Reading an Interface One Mutation at a Time: A Minibinder on a LysR-Type DNA-Binding Domain

The target is a bacterial HTH lysR-type domain-containing protein, from a family of transcription regulators that bind DNA through a helix-turn-helix domain. The binder is an 87-residue minibinder. Every structure and every binding outcome below comes from a prediction model; none was measured in a laboratory.

Target sequence: MNPHARKIVRIGIPIGDHYAMGPGKADLLEAIAETGSISAAGRALGMSYRRAWLLVDEMNKCFREPLVQARLGGAKGGGAQVTELGMEALKRYRALQAQAWDAVRHALKEYGRLLAPADEFTPRRAEPLD

Starting binder sequence: SPEELIARALRLLRSRGFSEEELQSFYAEQMEKARVAFLSQPDDDDDDDDDGGGVSEERFEREERQYNELVEETFVEFASRVLERLQ

A model of the two together, with the target as the first chain:
Amino acid sequence: MNPHARKIVRIGIPIGDHYAMGPGKADLLEAIAETGSISAAGRALGMSYRRAWLLVDEMNKCFREPLVQARLGGAKGGGAQVTELGMEALKRYRALQAQAWDAVRHALKEYGRLLAPADEFTPRRAEPLD
Amino acid sequence: SPEELIARALRLLRSRGFSEEELQSFYAEQMEKARVAFLSQPDDDDDDDDDGGGVSEERFEREERQYNELVEETFVEFASRVLERLQ
Repeated sequence: MNPHARKIVRIGIPIGDHYAMGPGKADLLEAIAETGSISAAGRALGMSYRRAWLLVDEMNKCFREPLVQARLGGAKGGGAQVTELGMEALKRYRALQAQAWDAVRHALKEYGRLLAPADEFTPRRAEPLD
Repeated sequence: SPEELIARALRLLRSRGFSEEELQSFYAEQMEKARVAFLSQPDDDDDDDDDGGGVSEERFEREERQYNELVEETFVEFASRVLERLQ
């Protein structure tokens, strides 16, 4: 799937008043699968450490089985691993994004004709936060 | 040291016949306790994810230290109980 499509296609999978899966959770789940660590995944995505753990906790509660579990291994504690269900959930979510992208990509190009040219766009600069 | 204490407790459990699978179960239980404790703590800085550019490294490191301290405390307590009851 086109990397830009992941940024554009942001689908939420609802469960009650929450989202069981969404772009942030999918990105986090993928990063955990690649790094074996919630800490490394959170850093790679620029989210706070607590936010990363909250998203993991929410995913594990929203699905029938945990998507992320502790990994035993090192003398200094373990990392994290994505379960078989977690890999399946991620795979299906990415497939949904790809299907949605294919459905809308031409219409999105036409919508782009309403926008200023990218090389002339100068967004208002935000004040530094310190 | 906490690492030495935990290592001693693990060696004692193995010497008493606990399988590696049972040790994995104990480890997972302690990690779950630490996770619950971490997520139950008041958050000092819970409203700063609206900048779109990410979290400060200082906040990330502080939260990671808090989690690591809870994990250590949980495992030290577990190890102490093991050593008291099985030695």

In the starting model, two binder helices lie against the target, with a loop region between them. On the first of these, the binder's Phe38 rests against the target's Tyr49, Arg50 and Trp53, and its own backbone hydrogen-bonds to Arg50. Nearby, the binder's Arg35 touches Trp53 and forms a salt bridge with the target's Asp57, Leu39 covers Trp53, Leu54 and Asp57, and Gln24 and Tyr27 reach Leu72. In the loop, the binder's Asp43 pairs with the target's Arg50, while Val55 sits on Met47 and Ser48 and shares a backbone hydrogen bond with Gly46. On the second helix, the binder's Phe60 fills a patch running from the target's Ser39 to Tyr49. Glu57 and Glu64 both pair with Arg43, Glu63 holds the backbone of Tyr49 and Arg50, and Tyr67 lies on Tyr49 and Trp53.

Each mutant is compared with the parent sequence, meaning the best design up to that point. A mutation is carried forward only if computed binding goes up.

1. What happens when a residue at the edge of the interface becomes proline, as in Arg59Pro? Computed binding goes down, and the parent sequence stays as it was. The binder's Arg59 lies on the second contact helix and only grazes the target's Ser48, so little direct contact is at stake. With Pro59, the model no longer settles on a pose it trusts. Proline fits poorly inside a helix, so the likely harm is to the helix that carries the neighboring contacts.

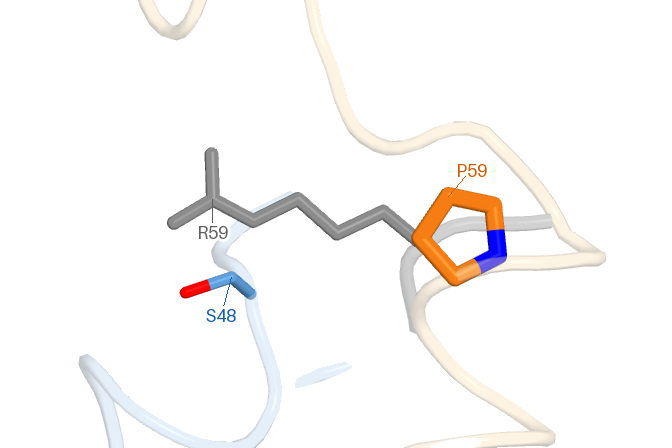
Close-up of Arg59Pro, with the old side chain in gray, the new one in orange and the target's Ser48 in blue. The close-ups each come from a single predicted structure, whose polar contacts are dashed; the discussion ignores those that don't recur across predictions.

2. Can a greasy side chain replace an acidic one at the center of the same helix, as in Glu63Leu? Computed binding goes down for this mutant, so Glu63 remains. In the parent sequence, the side chain of the binder's Glu63 hydrogen-bonds to the backbone of the target's Tyr49 and Arg50 and also lies against both residues. The Leu63 model gives no reliable placement. Leucine is of similar size but cannot form hydrogen bonds through its side chain, which probably leaves that stretch of target backbone unsatisfied.

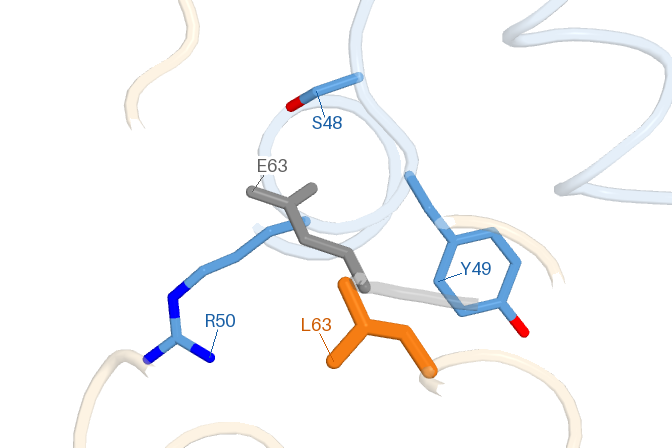
Close-up of Glu63Leu, with the target's Ser48, Tyr49 and Arg50 drawn.

3. How much does the next residue's side chain matter, if Glu64Gly removes it altogether? Computed binding goes down, and the mutation is not kept. The binder's Glu64 hydrogen-bonds to the target's Ser39, forms a salt bridge with Arg43 and rests on Tyr49. Glycine has no side chain to do any of this, and the predicted pose loses its certainty. The simplest inference is that the lost charge and polar contacts matter here, though glycine also makes a helix more flexible.

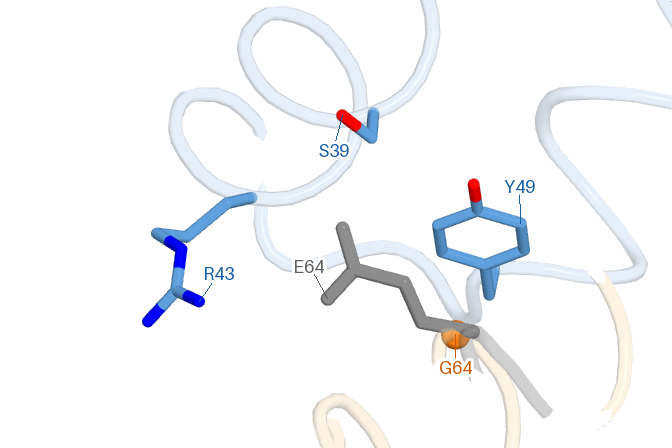
Close-up of Glu64Gly, with the target's Ser39, Arg43 and Tyr49 drawn.

4. What does a negative charge do on the first contact helix, where Val36Asp replaces a residue with no steady target contact? Computed binding goes up, and Asp36 joins the parent sequence. The contacts do not readily explain why. The new aspartate sits near the target's Asp57, a like charge that would normally be unfavorable. The whole pose shifts as well: the binder's Arg35 now lies against Asp57 in addition to pairing with it, while Val55 gives up its backbone hydrogen bond with the target's Gly46.

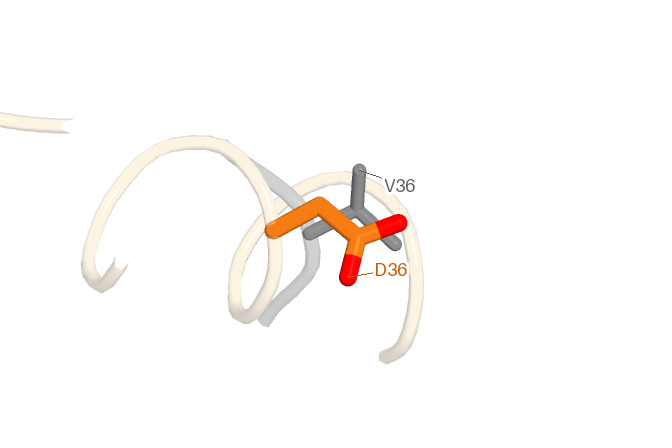
Close-up of Val36Asp, with no target residue close enough to be drawn.

5. Does a residue far from the contact surface tolerate an aromatic ring, as in Asp49Tyr? Computed binding goes down, and Asp49 stays. Neither the old aspartate nor the new tyrosine has a steady contact with the target. The one recorded change lies elsewhere: the binder's Arg35 no longer rests against the target's Asp57. How a mutation at position 49 would cause that is not clear from the contacts, so the result is best left unexplained.

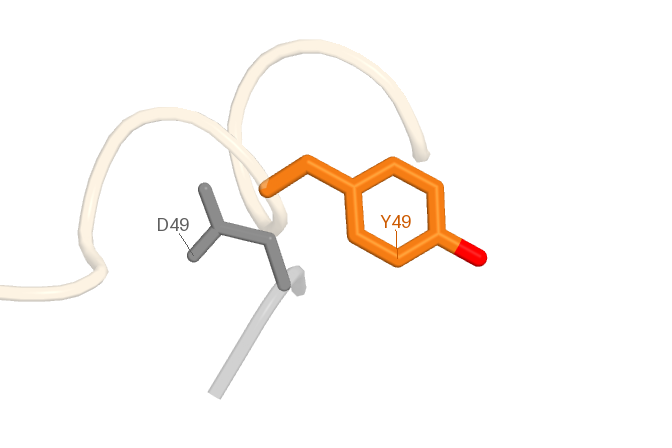
Close-up of Asp49Tyr, with no target residue close enough to be drawn.

6. Could a polar side chain serve where an aromatic one meets the target, as in Phe38Gln? Computed binding goes down sharply, and the parent sequence keeps Phe38. The phenylalanine covers the target's Tyr49, Arg50 and Trp53, and its backbone hydrogen-bonds to Arg50. With Gln38, the model finds no dependable pose. Glutamine is polar and lacks a ring, so it is probably a poor partner for a surface built largely from Tyr49 and Trp53.

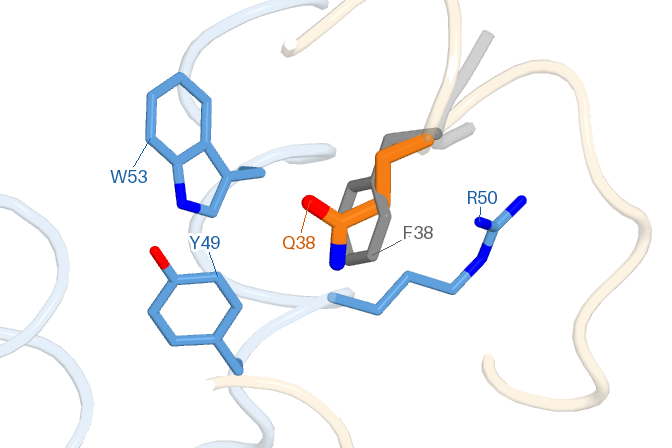
Close-up of Phe38Gln, with the target's Tyr49, Arg50 and Trp53 drawn.

7. What does a tyrosine contribute through its hydroxyl group, if Tyr67Phe removes only that? Computed binding goes up, and Phe67 enters the parent sequence. The ring of residue 67 lies on the target's Tyr49 and Trp53 both before and after the mutation. No hydrogen bond was seen from the tyrosine, so a plausible reading is that the less polar ring suits this aromatic patch better. The binder's Gln24 also gains contact with the target's Arg71.

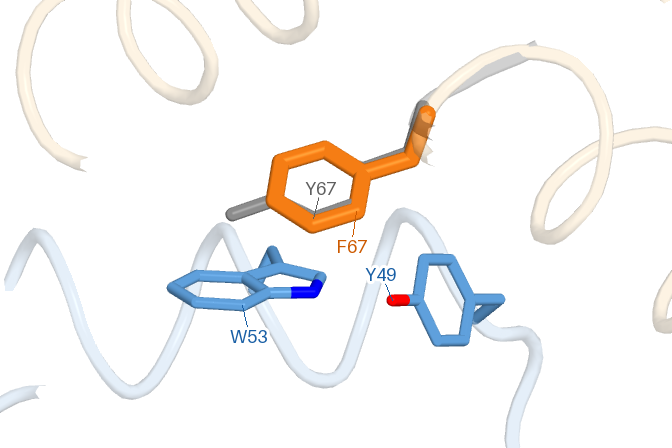
Close-up of Tyr67Phe, with the target's Tyr49 and Trp53 drawn.

8. Does the glycine-rich loop need its glycine at position 53, or will Gly53Ala do? Computed binding stays level, so the mutation is not carried forward. Neither residue has a steady contact with the target. Alanine adds only a small methyl group, and the loop appears to accommodate it without consequence.

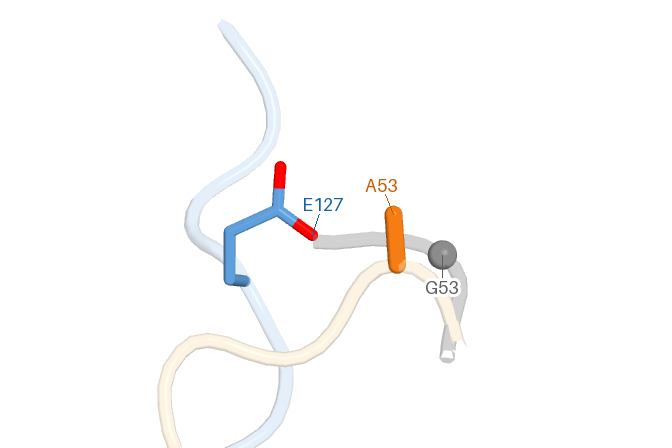
Close-up of Gly53Ala, with the target's Glu127 drawn.

9. What if the arginine that pairs with the target's Asp57 is cut back to a small side chain, as in Arg35Ala? Computed binding goes up by a large margin, and Ala35 becomes part of the parent sequence. The mutation gives up the salt bridge with Asp57, yet Ala35 still touches the target's Trp53. Meanwhile, the binder's Asp36 gains a salt bridge with the target's Lys61. A small residue may let the helix sit more comfortably against Trp53, and the new charge pair may offset the lost one.

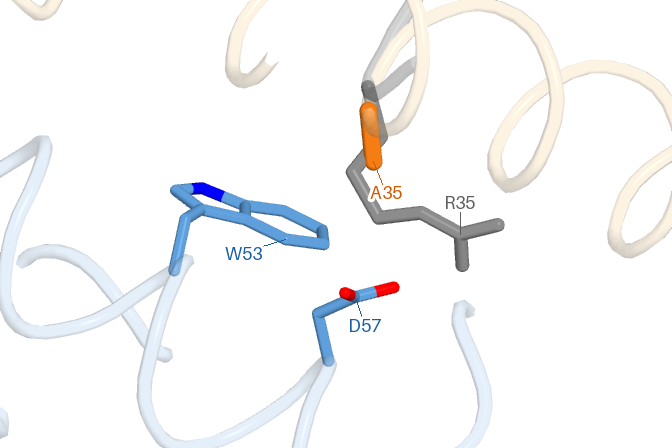
Close-up of Arg35Ala, with the target's Trp53 and Asp57 drawn.

10. Would a large aromatic ring make more of the same spot, as in Ala35Trp? Computed binding goes down sharply, and Ala35 is retained. Trp35 rests on the target's Trp53 and even hydrogen-bonds to Asp57, so it has more visible contact than alanine. Those contacts do not rescue it. Taken with the arginine result, this suggests that bulk is the problem at position 35.

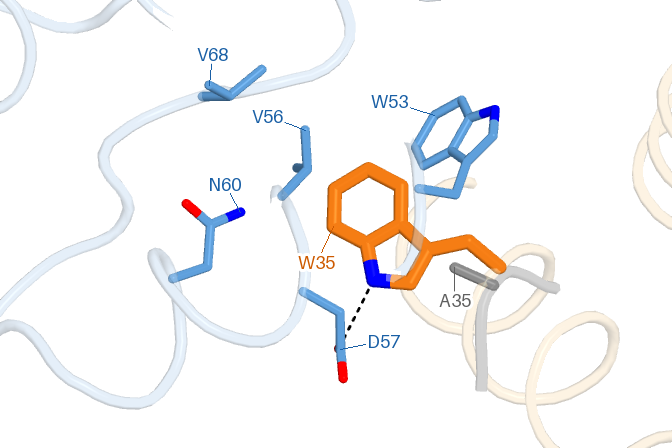
Close-up of Ala35Trp, with the target's Trp53, Val56, Asp57, Asn60 and Val68 drawn.

11. Can the acidic loop take a tyrosine, as in Asp45Tyr? Computed binding is essentially unchanged, and the parent sequence stands. Position 45 has no steady target contact with either side chain. That fits a residue whose identity matters little to the interface.

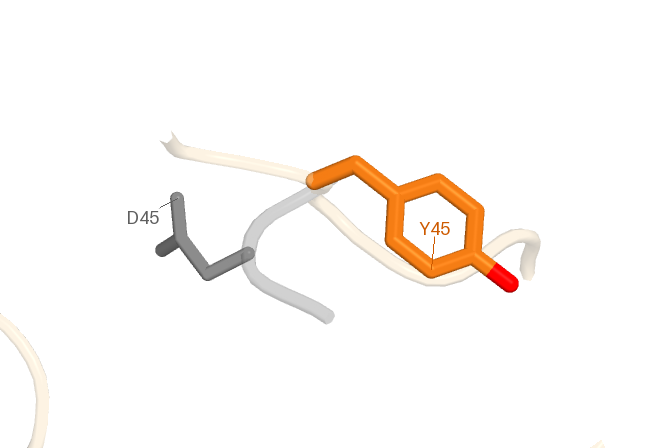
Close-up of Asp45Tyr, with no target residue close enough to be drawn.

12. Is proline tolerated near the end of the acidic stretch, as in Asp51Pro? Computed binding holds steady, and Asp51 remains. The aspartate has no steady contact, and Pro51 does no more than brush the target's Arg125. Such a slight touch would not be expected to add much.

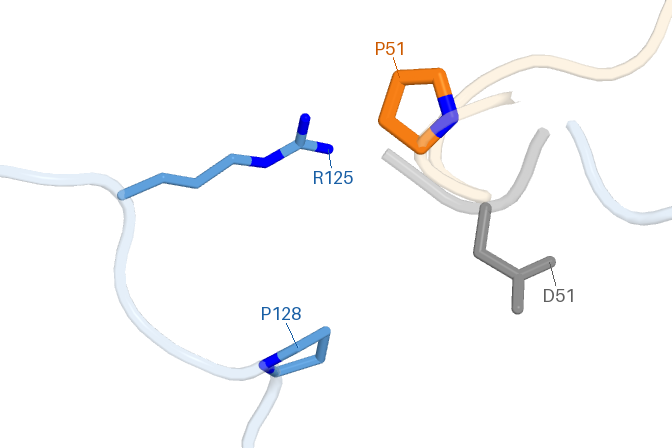
Close-up of Asp51Pro, with the target's Arg125 and Pro128 drawn.

13. Does a long, positively charged side chain work at position 38, as in Phe38Lys? Computed binding goes down sharply once more, so Phe38 stays. The phenylalanine's contacts with the target's Tyr49, Arg50 and Trp53 are replaced by a model with no trustworthy pose. Lysine brings a positive charge close to Arg50 and offers no ring, and both are likely handicaps.

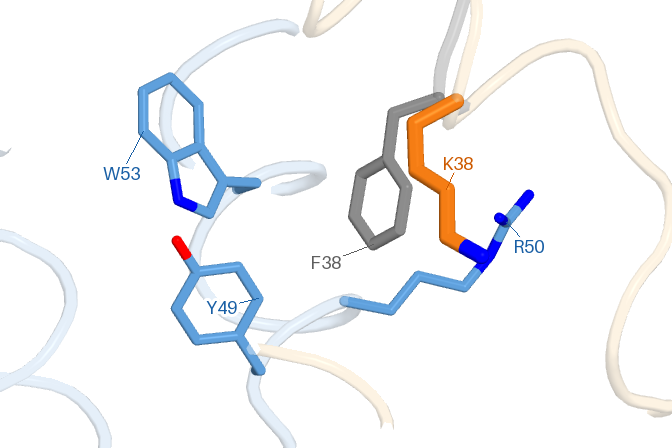
Close-up of Phe38Lys, with the target's Tyr49, Arg50 and Trp53 drawn.

14. What does a positive charge do one position earlier, in Ala37Lys? Computed binding does not move appreciably, and Ala37 is kept. Although it neighbors Phe38, residue 37 has no steady target contact as alanine or as lysine. The likely reason is that its side chain points away from the interface.

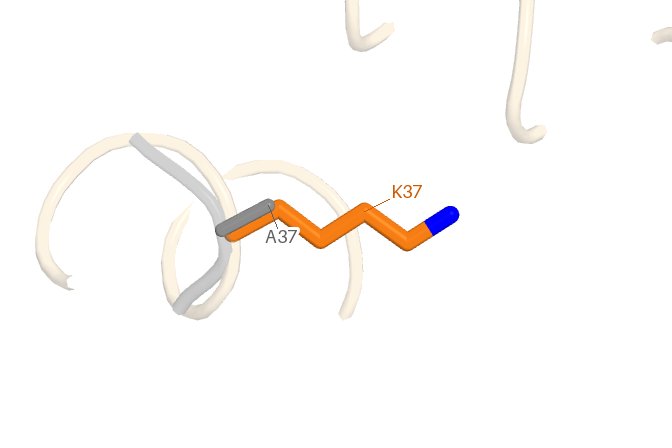
Close-up of Ala37Lys, with no target residue close enough to be drawn.

15. Does the length of the acid facing the target's Arg50 matter, as tested by Asp43Glu? Computed binding remains about the same, and the parent sequence keeps Asp43. Both side chains lie against Arg50 and form a salt bridge with it. The negative charge is conserved, which probably explains why the extra length makes so little difference.

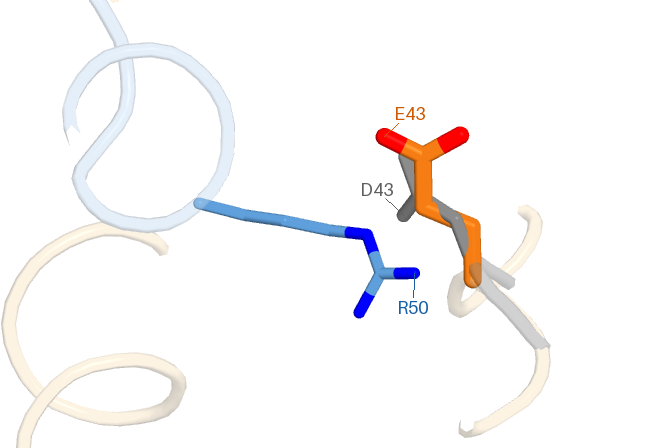
Close-up of Asp43Glu, with the target's Arg50 drawn.

16. Is any ring enough at position 38, even a polar one, as in Phe38His? Computed binding goes down sharply, and Phe38 survives again. His38 keeps its backbone hydrogen bond to the target's Arg50, but the side-chain contacts with Tyr49, Arg50 and Trp53 disappear. Histidine is smaller and more polar than phenylalanine, so it seems unable to cover this surface.

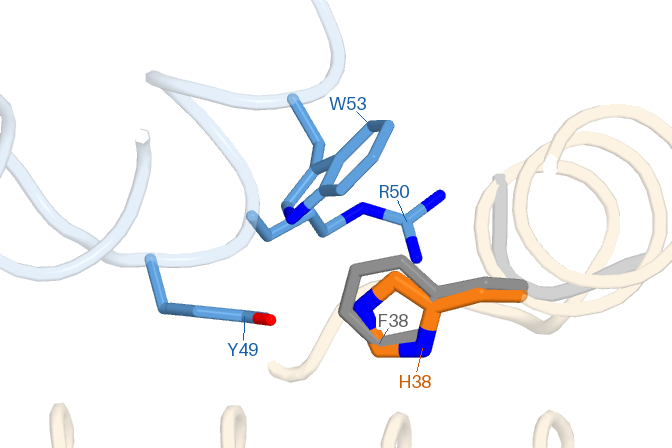
Close-up of Phe38His, with the target's Tyr49, Arg50 and Trp53 drawn.

17. Does position 63 need its negative charge, or only its polar character, as Glu63Gln asks? Computed binding is nearly the same, so the parent sequence is left alone. Gln63 repeats the old contacts: its side chain hydrogen-bonds to the backbone of the target's Tyr49 and Arg50 and rests on both. The charge therefore appears dispensable as long as the hydrogen bonds are kept.

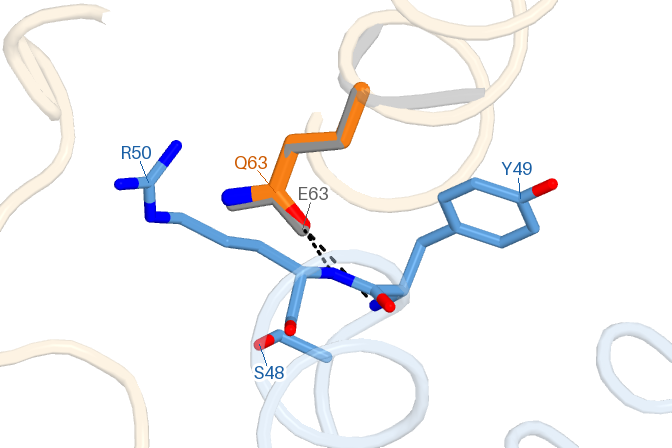
Close-up of Glu63Gln, with the target's Ser48, Tyr49 and Arg50 drawn.

18. Could a larger side chain with a polar tip take over there, as in Glu63Tyr? Computed binding goes down sharply, and Glu63 stays in place. Tyr63 still lies against the target's Tyr49 and Arg50, but the hydrogen bonds to their backbone are gone. Surface contact alone seems insufficient here, and the bulk of the ring may add to the cost.

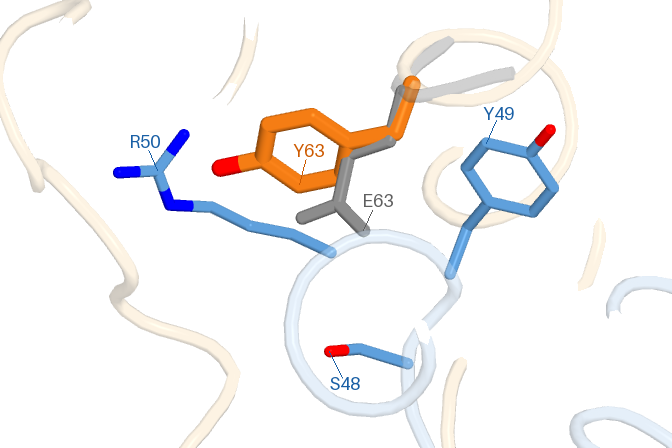
Close-up of Glu63Tyr, with the target's Ser48, Tyr49 and Arg50 drawn.

The best design overall is therefore the parent sequence carrying Val36Asp + Tyr67Phe + Arg35Ala. Its computed binding is far above that of the starting design, and its predicted interface is confident.

Final binder sequence: SPEELIARALRLLRSRGFSEEELQSFYAEQMEKAADAFLSQPDDDDDDDDDGGGVSEERFEREERQFNELVEETFVEFASRVLERLQ

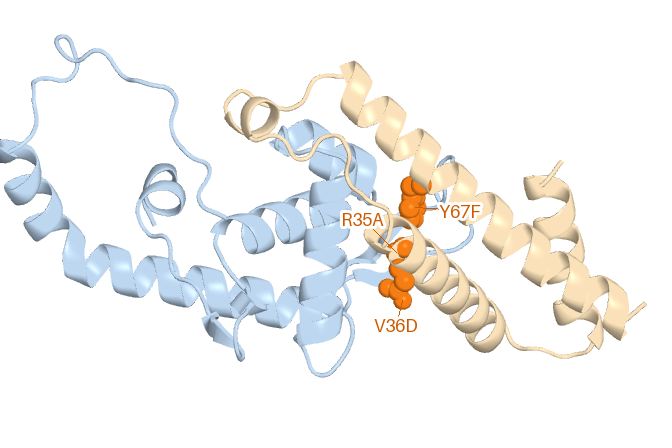
The whole final complex, with the target in pale blue, the binder in pale orange and the side chains that differ from the start shown as orange spheres.

What does this target want from a binder? The predictions favor a nonpolar aromatic residue at position 38, against the target's Tyr49, Arg50 and Trp53; glutamine, lysine and histidine all fail there. They also favor an aromatic ring at position 67, with phenylalanine ahead of tyrosine. At position 63, they favor a side chain that hydrogen-bonds to the backbone of Tyr49 and Arg50: glutamate and glutamine serve equally, while leucine and tyrosine do not.

Acidic groups suit the target's arginines. Either aspartate or glutamate at position 43 can pair with Arg50, and Glu64 appears valuable beside Ser39 and Arg43, though only glycine was tried in its place. Position 35 favors a small residue against Trp53, since both arginine and tryptophan do worse than alanine. Aspartate at position 36 helps, and it pairs with Lys61 in the final model, but that pairing was not yet present when the mutation first paid off, so the reason stays open.

The predictions advise against proline within the second contact helix, bulk at position 35 and polar replacements for Phe38. Positions 37, 45, 51 and 53 tolerate the mutations tried without clear gain. Position 49 is a caution: a residue without steady contact can still matter.